# Substitutions in a minibinder against putative nuclease HARBI1

The target was the putative nuclease HARBI1 from Acanthomorphata.

Target sequence: MVVFPGHKPLRNIKEEFHRIAGLPNVMGCVDGTQIPITAPAENEADYVNRKSFHSINVKIICDAAYIVTNVEAKWPGSVHDSRIYRECSLSNRFARGEFDGYLLGDRGCPCQPSLLTPYPDPEPGPQQRFNVAHCRTRARVEMTIGTLKSRFQCLQKLRVTPERACDIIVACVVLHNIAIIRGEQHPAIRSR

Starting minibinder sequence: MDIFDIDEDDVEIIKELLKEEDAKILLKALKSFGEDFFDFDDDDDDYKRIYYLLQKVFKILFQ

Predicted complex (target, then binder):
């Protein structure tokens, strides 16, 4: 279920993103989210994020249809998003040239060749138009995370050890993808 | 869509969509509820609902 860049043909993935706001050659939208956990017995400080609660820092990539195509549920909450994006397993695959296309990331993402972020101080014209299109397109990953957390409310606080929390998070992502695809394969159900 | 309301039409879709790698993910999650699962209150609905959903989906893969 969670396969990058997705189970759809790559050209279809790129076309679906293009229909949102005109951005070509997009393969996914990237965001991180903090999944709260109970204070672990070991290495507690590693899991305290900058908002002062214990968490797992989870990286999510989705397609234009809200399908999660990559999940990294292994980073303690204190780990900054920029380190996760640089050191995640998918970053190595991009560095090897496995993919022809781009991911869309937030302003906090590191500078990487295949990771497009908004202009921090856009000039009028093309830069502003890019930032608008980028924002509209990345709404897909923001909504994906919101839907994931609202559907699986245990993700608002997991009362298990960090390793077990990571396993549950990944399973919730699989269930999320089933729910999205079920709606796509049964139009009569979706229209009700 | 409510994933917690799986009907008979959903069974065939689930069998077609999920692969052996997904079964490993579901099994790891089921084990992660392990002995700690029985320490949760009956009214702690998200853990129980998700555990039973994971069981249901996992069993569909082996029908």

All structures and binding outcomes described here were computed rather than measured.

## 1. Asp2 to Ser, Ile25 to Arg and Asp46 to Glu

This candidate was predicted to bind less strongly than the starting design, which remained the incumbent. Binder Ile25, in helix 2, had rested against target Val170, Ala171 and Val174; arginine kept only Val170 of these and reached target Val2. Binder Ser2 preserved a backbone hydrogen bond to target Arg182, while Glu46 in helix 3 bonded to the target backbone at Gln153 as well as Cys154. Placing a charge on a nonpolar patch was a plausible cause, although the substitutions were not separated here.

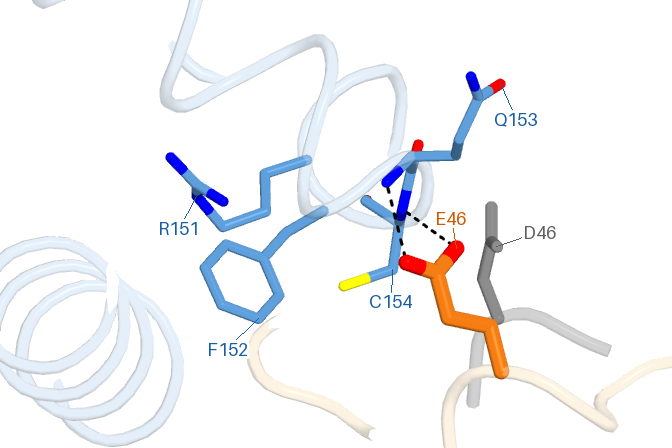
Asp46 to Glu, with the old side chain in gray, the new one in orange, and target Arg151, Phe152, Gln153 and Cys154 in blue. In every panel, a dashed line is a polar contact in that particular model; the text counts only contacts that most of the models share.

## 2. Ile13 to Thr, Lys28 to Tyr and Ser32 to Glu

The binder carrying these substitutions fell far below the incumbent in predicted binding and could not be placed reliably on the target. Previously, binder Ile13 had touched target Gln185 and His186, while binder Lys28 and Ser32 had held target Asp167 through a salt bridge and a hydrogen bond, respectively. Removing the positive charge and adding a negative one beside that aspartate may have turned attraction into repulsion, but no single substitution could be blamed.

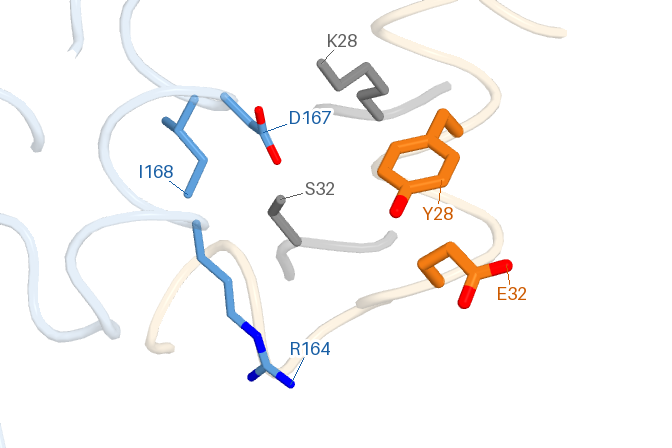
Ser32 to Glu and Lys28 to Tyr, laid onto the earlier pose, with target Arg164, Asp167 and Ile168.

## 3. Leu18 to Val

Introducing valine at binder position 18 was expected to weaken binding. From the loop after helix 1, leucine had contacted target Met1 and Ile178. The shorter valine reached only Ile178, and binder Ile25 lost its contact with target Ala171. Since both side chains are hydrophobic, reduced reach or altered loop shape was the likelier explanation.

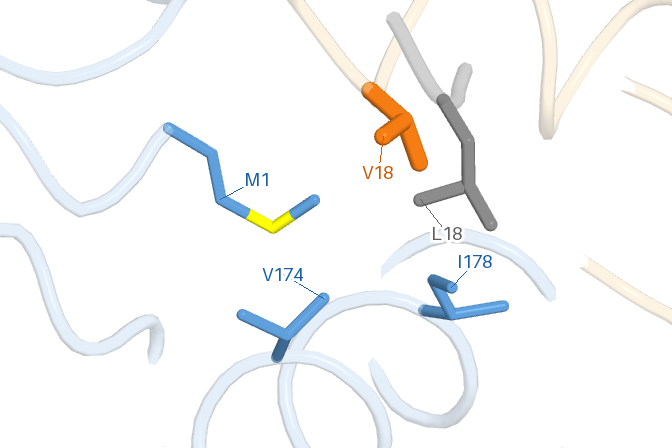
Leu18 to Val, with target Met1, Val174 and Ile178.

## 4. Ile14 to Ala

Computed affinity following this substitution was far lower. Alanine in helix 1 still touched target Ile178, as isoleucine had, but binder Ile3 and Leu18 lost their contacts with that residue while binder Ile6 gained one. The larger side chain may therefore have organized the hydrophobic cluster around target Ile178. The starting design remained the incumbent.

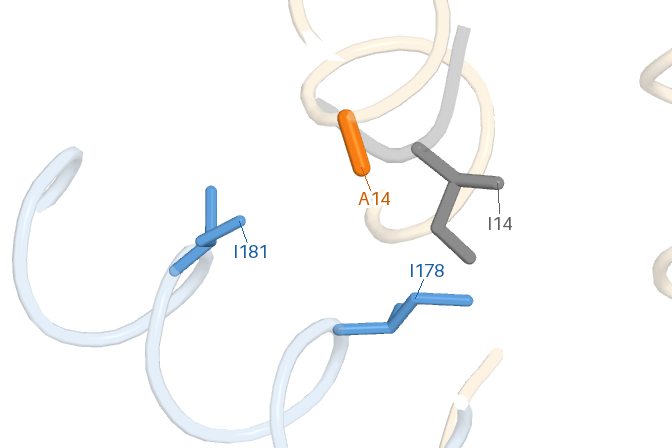
Ile14 to Ala, with the old binder laid onto the new pose beside target Ile178 and Ile181.

## 5. Glu16 to Gly, Leu17 to Tyr and Asp22 to Glu

This variant was predicted to bind more strongly and became the incumbent. Binder Leu17, in helix 1, had contacted only target Ile181; tyrosine also lay against His7, Asn177 and Ile178 and hydrogen-bonded to Asn177. Binder Glu22, in helix 2, exchanged the aspartate's interactions with target Met1 for a hydrogen bond to His7 and contact with Val174. Position 16 made no persistent contact in either form.

An aromatic ring with a hydroxyl seemed well suited to this partly polar, partly hydrophobic site, though this candidate alone could not apportion the gain. All three substitutions were carried forward.

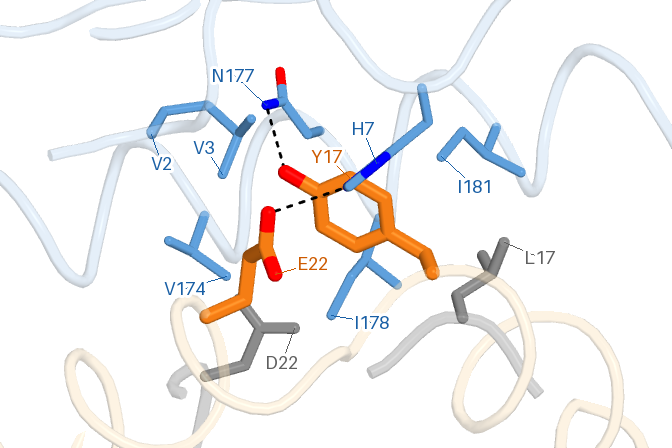
Leu17 to Tyr and Asp22 to Glu, with target residues including His7, Val174, Asn177, Ile178 and Ile181.

## 6. Phe33 to Tyr

With tyrosine at position 33, the binder outperformed the incumbent in modelled binding. Both rings contacted target Ile168 from the loop after helix 2, and the added hydroxyl formed no evident bond to the target. Elsewhere, binder Tyr47 gained contact with target Val160, while binder Asp44 lost its salt bridge to target Arg159. These contacts did not clearly explain the gain. Tyr33 was retained in the new incumbent.

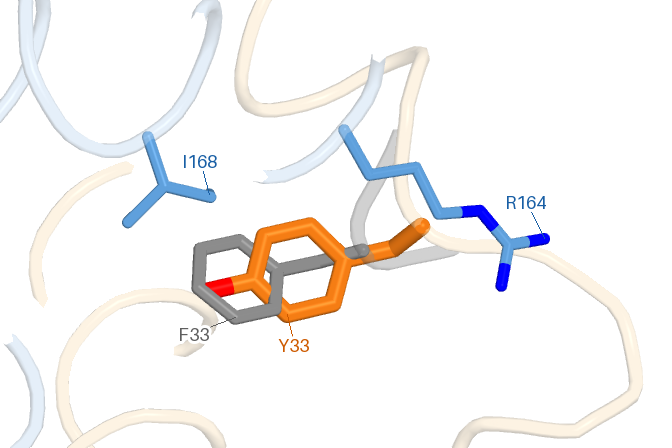
Phe33 to Tyr, with target Arg164 and Ile168.

## 7. Ile25 to Arg

When this substitution was introduced alone, predicted binding weakened greatly. Binder Ile25 had covered target Met1, Val170, Ala171 and Val174. Arginine instead formed a salt bridge with target Asp167, and the binder moved, separating its Ile3 from target Arg151 and Phe152. The new ion pair apparently could not replace the hydrophobic packing, consistent with the interpretation of candidate 1.

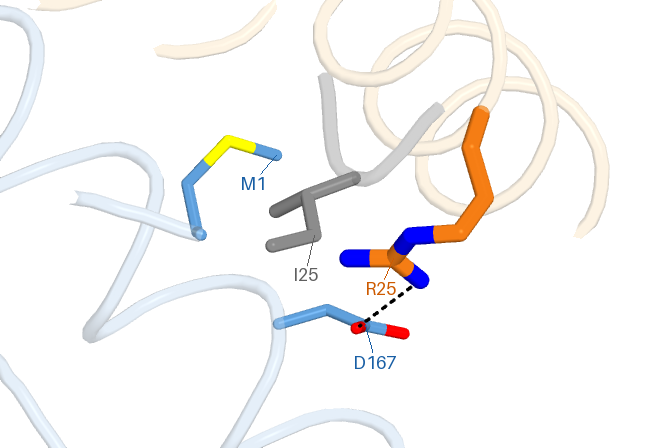
Ile25 to Arg, with the old binder laid onto the new pose beside target Met1 and Asp167.

## 8. Asp46 to Lys

Modelled affinity after this charge reversal turned out far lower. Binder Asp46 had contacted target Gln153 and Cys154 and hydrogen-bonded to the Gln153 backbone. Lysine found no lasting partner, and the binder settled differently, losing the bond between its Tyr17 and target Asn177. A carboxylate can accept hydrogen bonds from backbone amides whereas a lysine side chain cannot, so helix 3 probably lost an anchor.

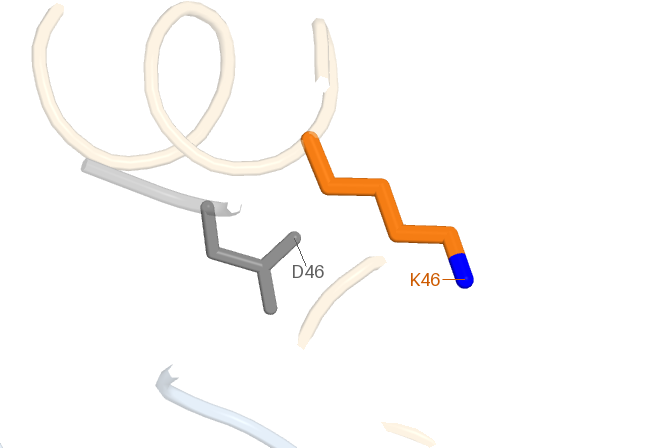
Asp46 to Lys, with the old binder laid onto the new pose and no target residue near enough to be drawn.

## 9. Tyr17 to Gln

The Gln17 variant was predicted to bind much less strongly. Glutamine retained contact with target Ile181 but gave up His7, Asn177 and Ile178, including the hydrogen bond to Asn177. Binder Glu22 also lost its bond to target His7. Hydrogen-bonding capacity alone thus appeared insufficient without the reach and broad surface of the ring.

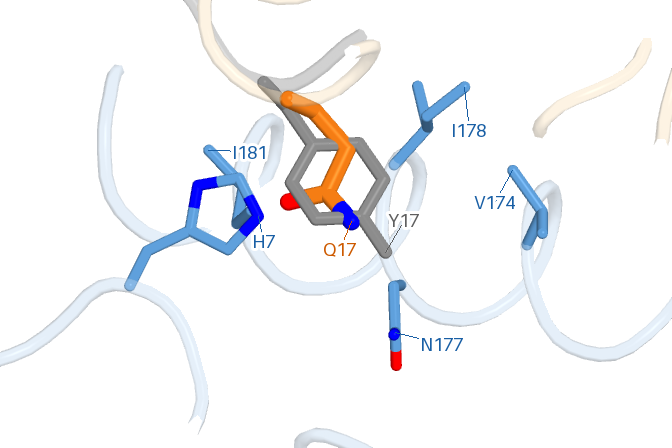
Tyr17 to Gln, with target His7, Val174, Asn177, Ile178 and Ile181.

## 10. Ile14 to Ala

Carrying this substitution, now alongside Tyr17 and Tyr33, the binder greatly underperformed the incumbent in computed binding, and no dependable bound arrangement emerged. Binder Ile14 made no persistent target contact in the incumbent, so direct contacts did not explain the loss. Together with candidate 4, the result suggested a role in supporting the binder's fold or positioning neighbouring side chains.

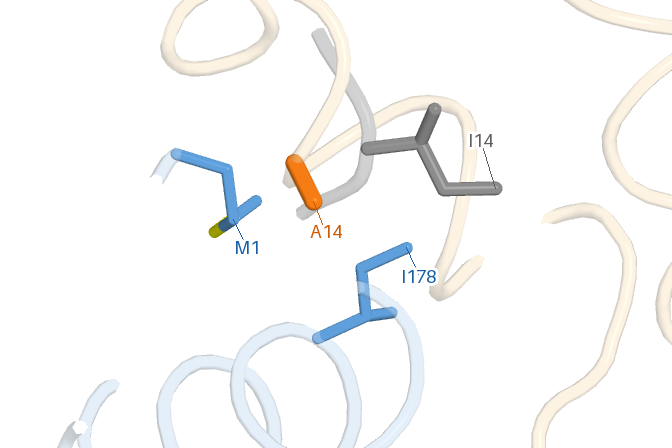
Ile14 to Ala, with target Met1 and Ile178.

## 11. Phe40 to Asp

With aspartate introduced at position 40, binding was expected to stay about the same. Binder Phe40, in the loop between helices 2 and 3, had lain against target Arg159 and Val160, whereas aspartate had no stable partner. That loop contact apparently contributed little, despite the size of the ring. The incumbent was kept, with Phe40.

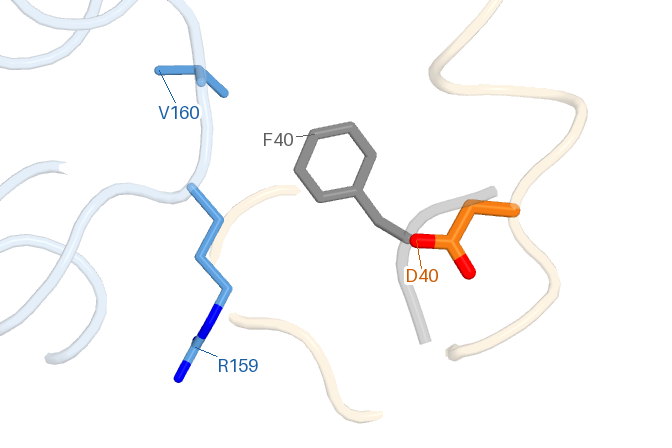
Phe40 to Asp, with target Arg159 and Val160.

## 12. Asp10 to Tyr

Predicted affinity following this substitution was much lower. Binder Asp10, in the loop before helix 1, had formed a salt bridge with target Arg182. Tyrosine touched Arg182 and Ile178 but could not supply the charge. The binder changed position, and its Ile3 left target Phe152 and Ile178, suggesting that the salt bridge had helped hold the N-terminal segment in place.

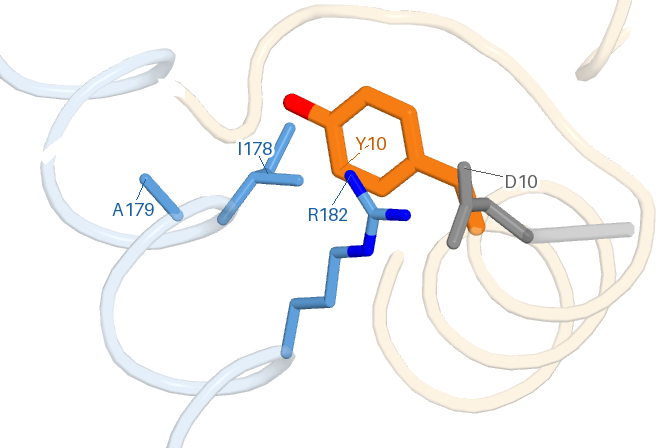
Asp10 to Tyr, with target Ile178, Ala179 and Arg182.

## 13. Ile25 to Tyr, Gly34 to Gln and Tyr47 to Ile

This candidate was computed to bind less strongly. Binder Tyr25 kept contact with target Met1 but lost Val170, Ala171 and Val174. In the following loop, binder Gly34 had grazed target Arg164, and glutamine made no consistent contact. In helix 3, binder Ile47 retained target Ile168 and exchanged Val160 for Cys154. A poor fit of the bulky ring at position 25 was plausible, but the other substitutions may have contributed.

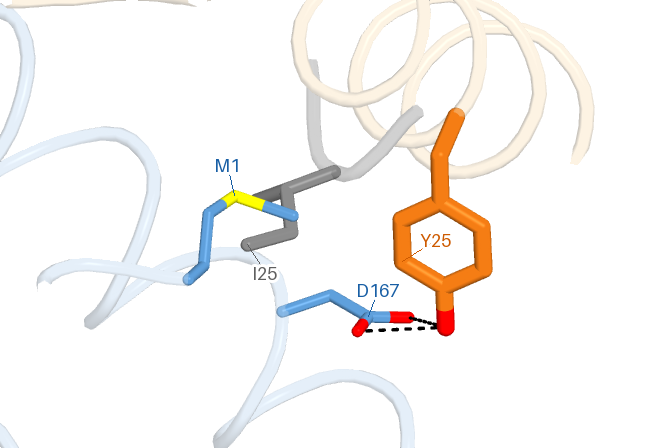
Ile25 to Tyr, with the old binder laid onto the new pose beside target Met1 and Asp167.

## 14. Tyr17 to Leu

The binder with its original leucine restored fell far short of the incumbent in predicted binding. Leucine contacted target Met1, His7, Ile178 and Ile181 but not Asn177, and binder Lys19 and Glu22 lost their interactions with target His7. This reversion isolated the value of Tyr17 in the incumbent. With candidate 9, it suggested that the site favored ring packing and a hydrogen bond together.

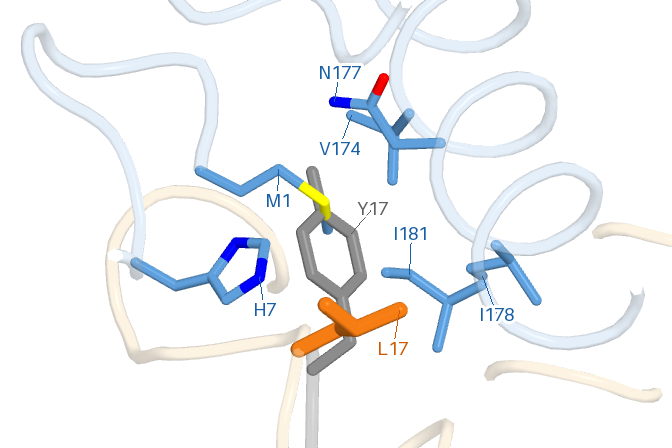
Tyr17 to Leu, with target residues including Met1, His7, Asn177, Ile178 and Ile181.

## 15. Leu53 to Gln

Introducing glutamine at this helix 3 position was predicted to weaken binding sharply. Both side chains touched target Leu175, but the binder was displaced, and its Ile3 lost target Phe152 and Ile178. A polar amide was probably a poor partner for the target's leucine, and it may also have disturbed packing within the binder.

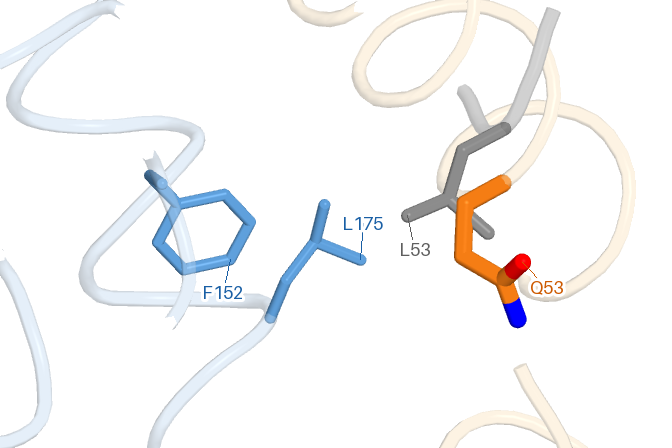
Leu53 to Gln, with target Phe152 and Leu175.

## 16. Asp2 to Ser, Ile6 to Met and Tyr17 to Gln

Computed affinity after these substitutions was far lower. Binder Ser2 kept the backbone hydrogen bond to target Arg182, and binder Met6 added target Ile178 to its Arg182 contact, although binder Asp5 lost its bond to that arginine. Binder Gln17 only brushed target Met1, His7 and Ile181, with no bond to Asn177. Because Gln17 alone had caused a large loss in candidate 9, it was the likeliest cause here.

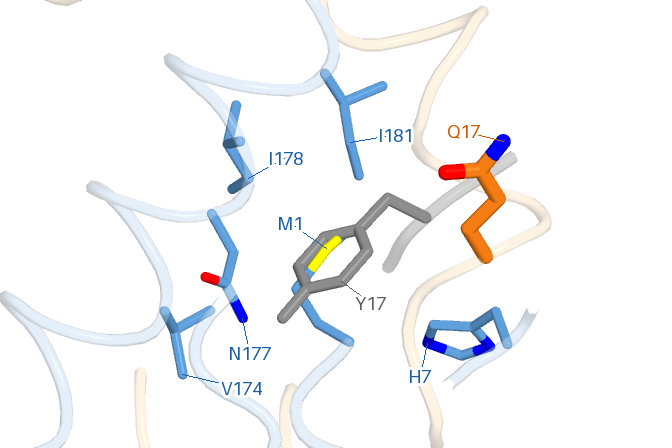
Tyr17 to Gln, with target residues including Met1, His7, Asn177, Ile178 and Ile181.

## 17. Lys19 to Thr

The Thr19 variant was predicted to bind far less strongly. Binder Lys19, in the loop between helices 1 and 2, had rested against target His7, whereas threonine made only marginal contact with target Met1. Binder Glu22 lost its hydrogen bond to target His7, and binder Ile25 lost target Met1 and Val174. The short, branched side chain may have reshaped the loop and unsettled the adjoining helix.

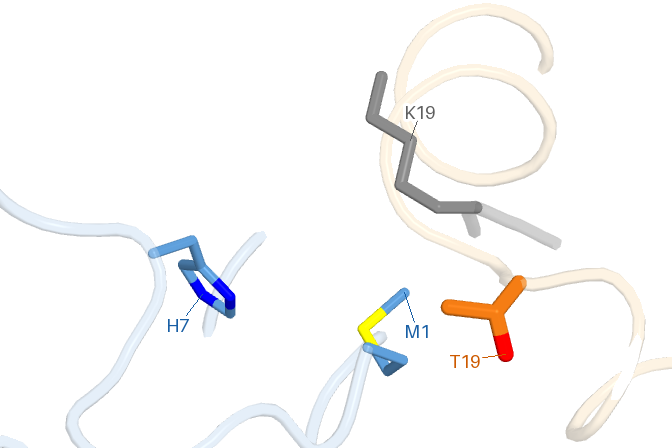
Lys19 to Thr, with target Met1 and His7.

## Final design and target preferences

The best design was candidate 6, which carried Glu16 to Gly, Leu17 to Tyr, Asp22 to Glu and Phe33 to Tyr. It was predicted to bind far better than the starting design, and its interface was modelled with confidence.

Final sequence: MDIFDIDEDDVEIIKGYLKEEEAKILLKALKSYGEDFFDFDDDDDDYKRIYYLLQKVFKILFQ

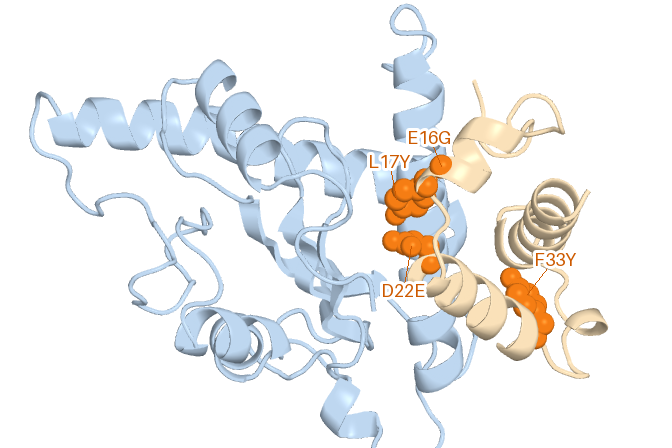
The final complex, with the target in pale blue, the binder in pale orange and side chains that differ from the start as orange spheres.

The predictions favored hydrophobic coverage of the target's helical surface from Val170 to Ile181, with isoleucine at binder position 25 and leucine at 53. At binder position 17 they favored tyrosine, which combined packing with a hydrogen bond to target Asn177. Nearby, binder Lys19 and Glu22 engaged target His7, although Glu22 was never tested alone. Ile14 appeared to provide structural support, and tyrosine was preferred to phenylalanine at position 33 for reasons that remained unclear.

Around this core, the predictions favored acidic binder residues at position 10, facing target Arg182, and position 46, facing the target backbone at Gln153. Binder Lys28 and Ser32 beside target Asp167 were probably worth preserving too, though they were changed only in combination, while Phe40 tolerated aspartate. The changes to avoid, as modelled, were charged or polar residues at binder positions 25 and 53, smaller side chains at 14, 17, 18 and 19, and removal or reversal of the negative charges at 10 and 46.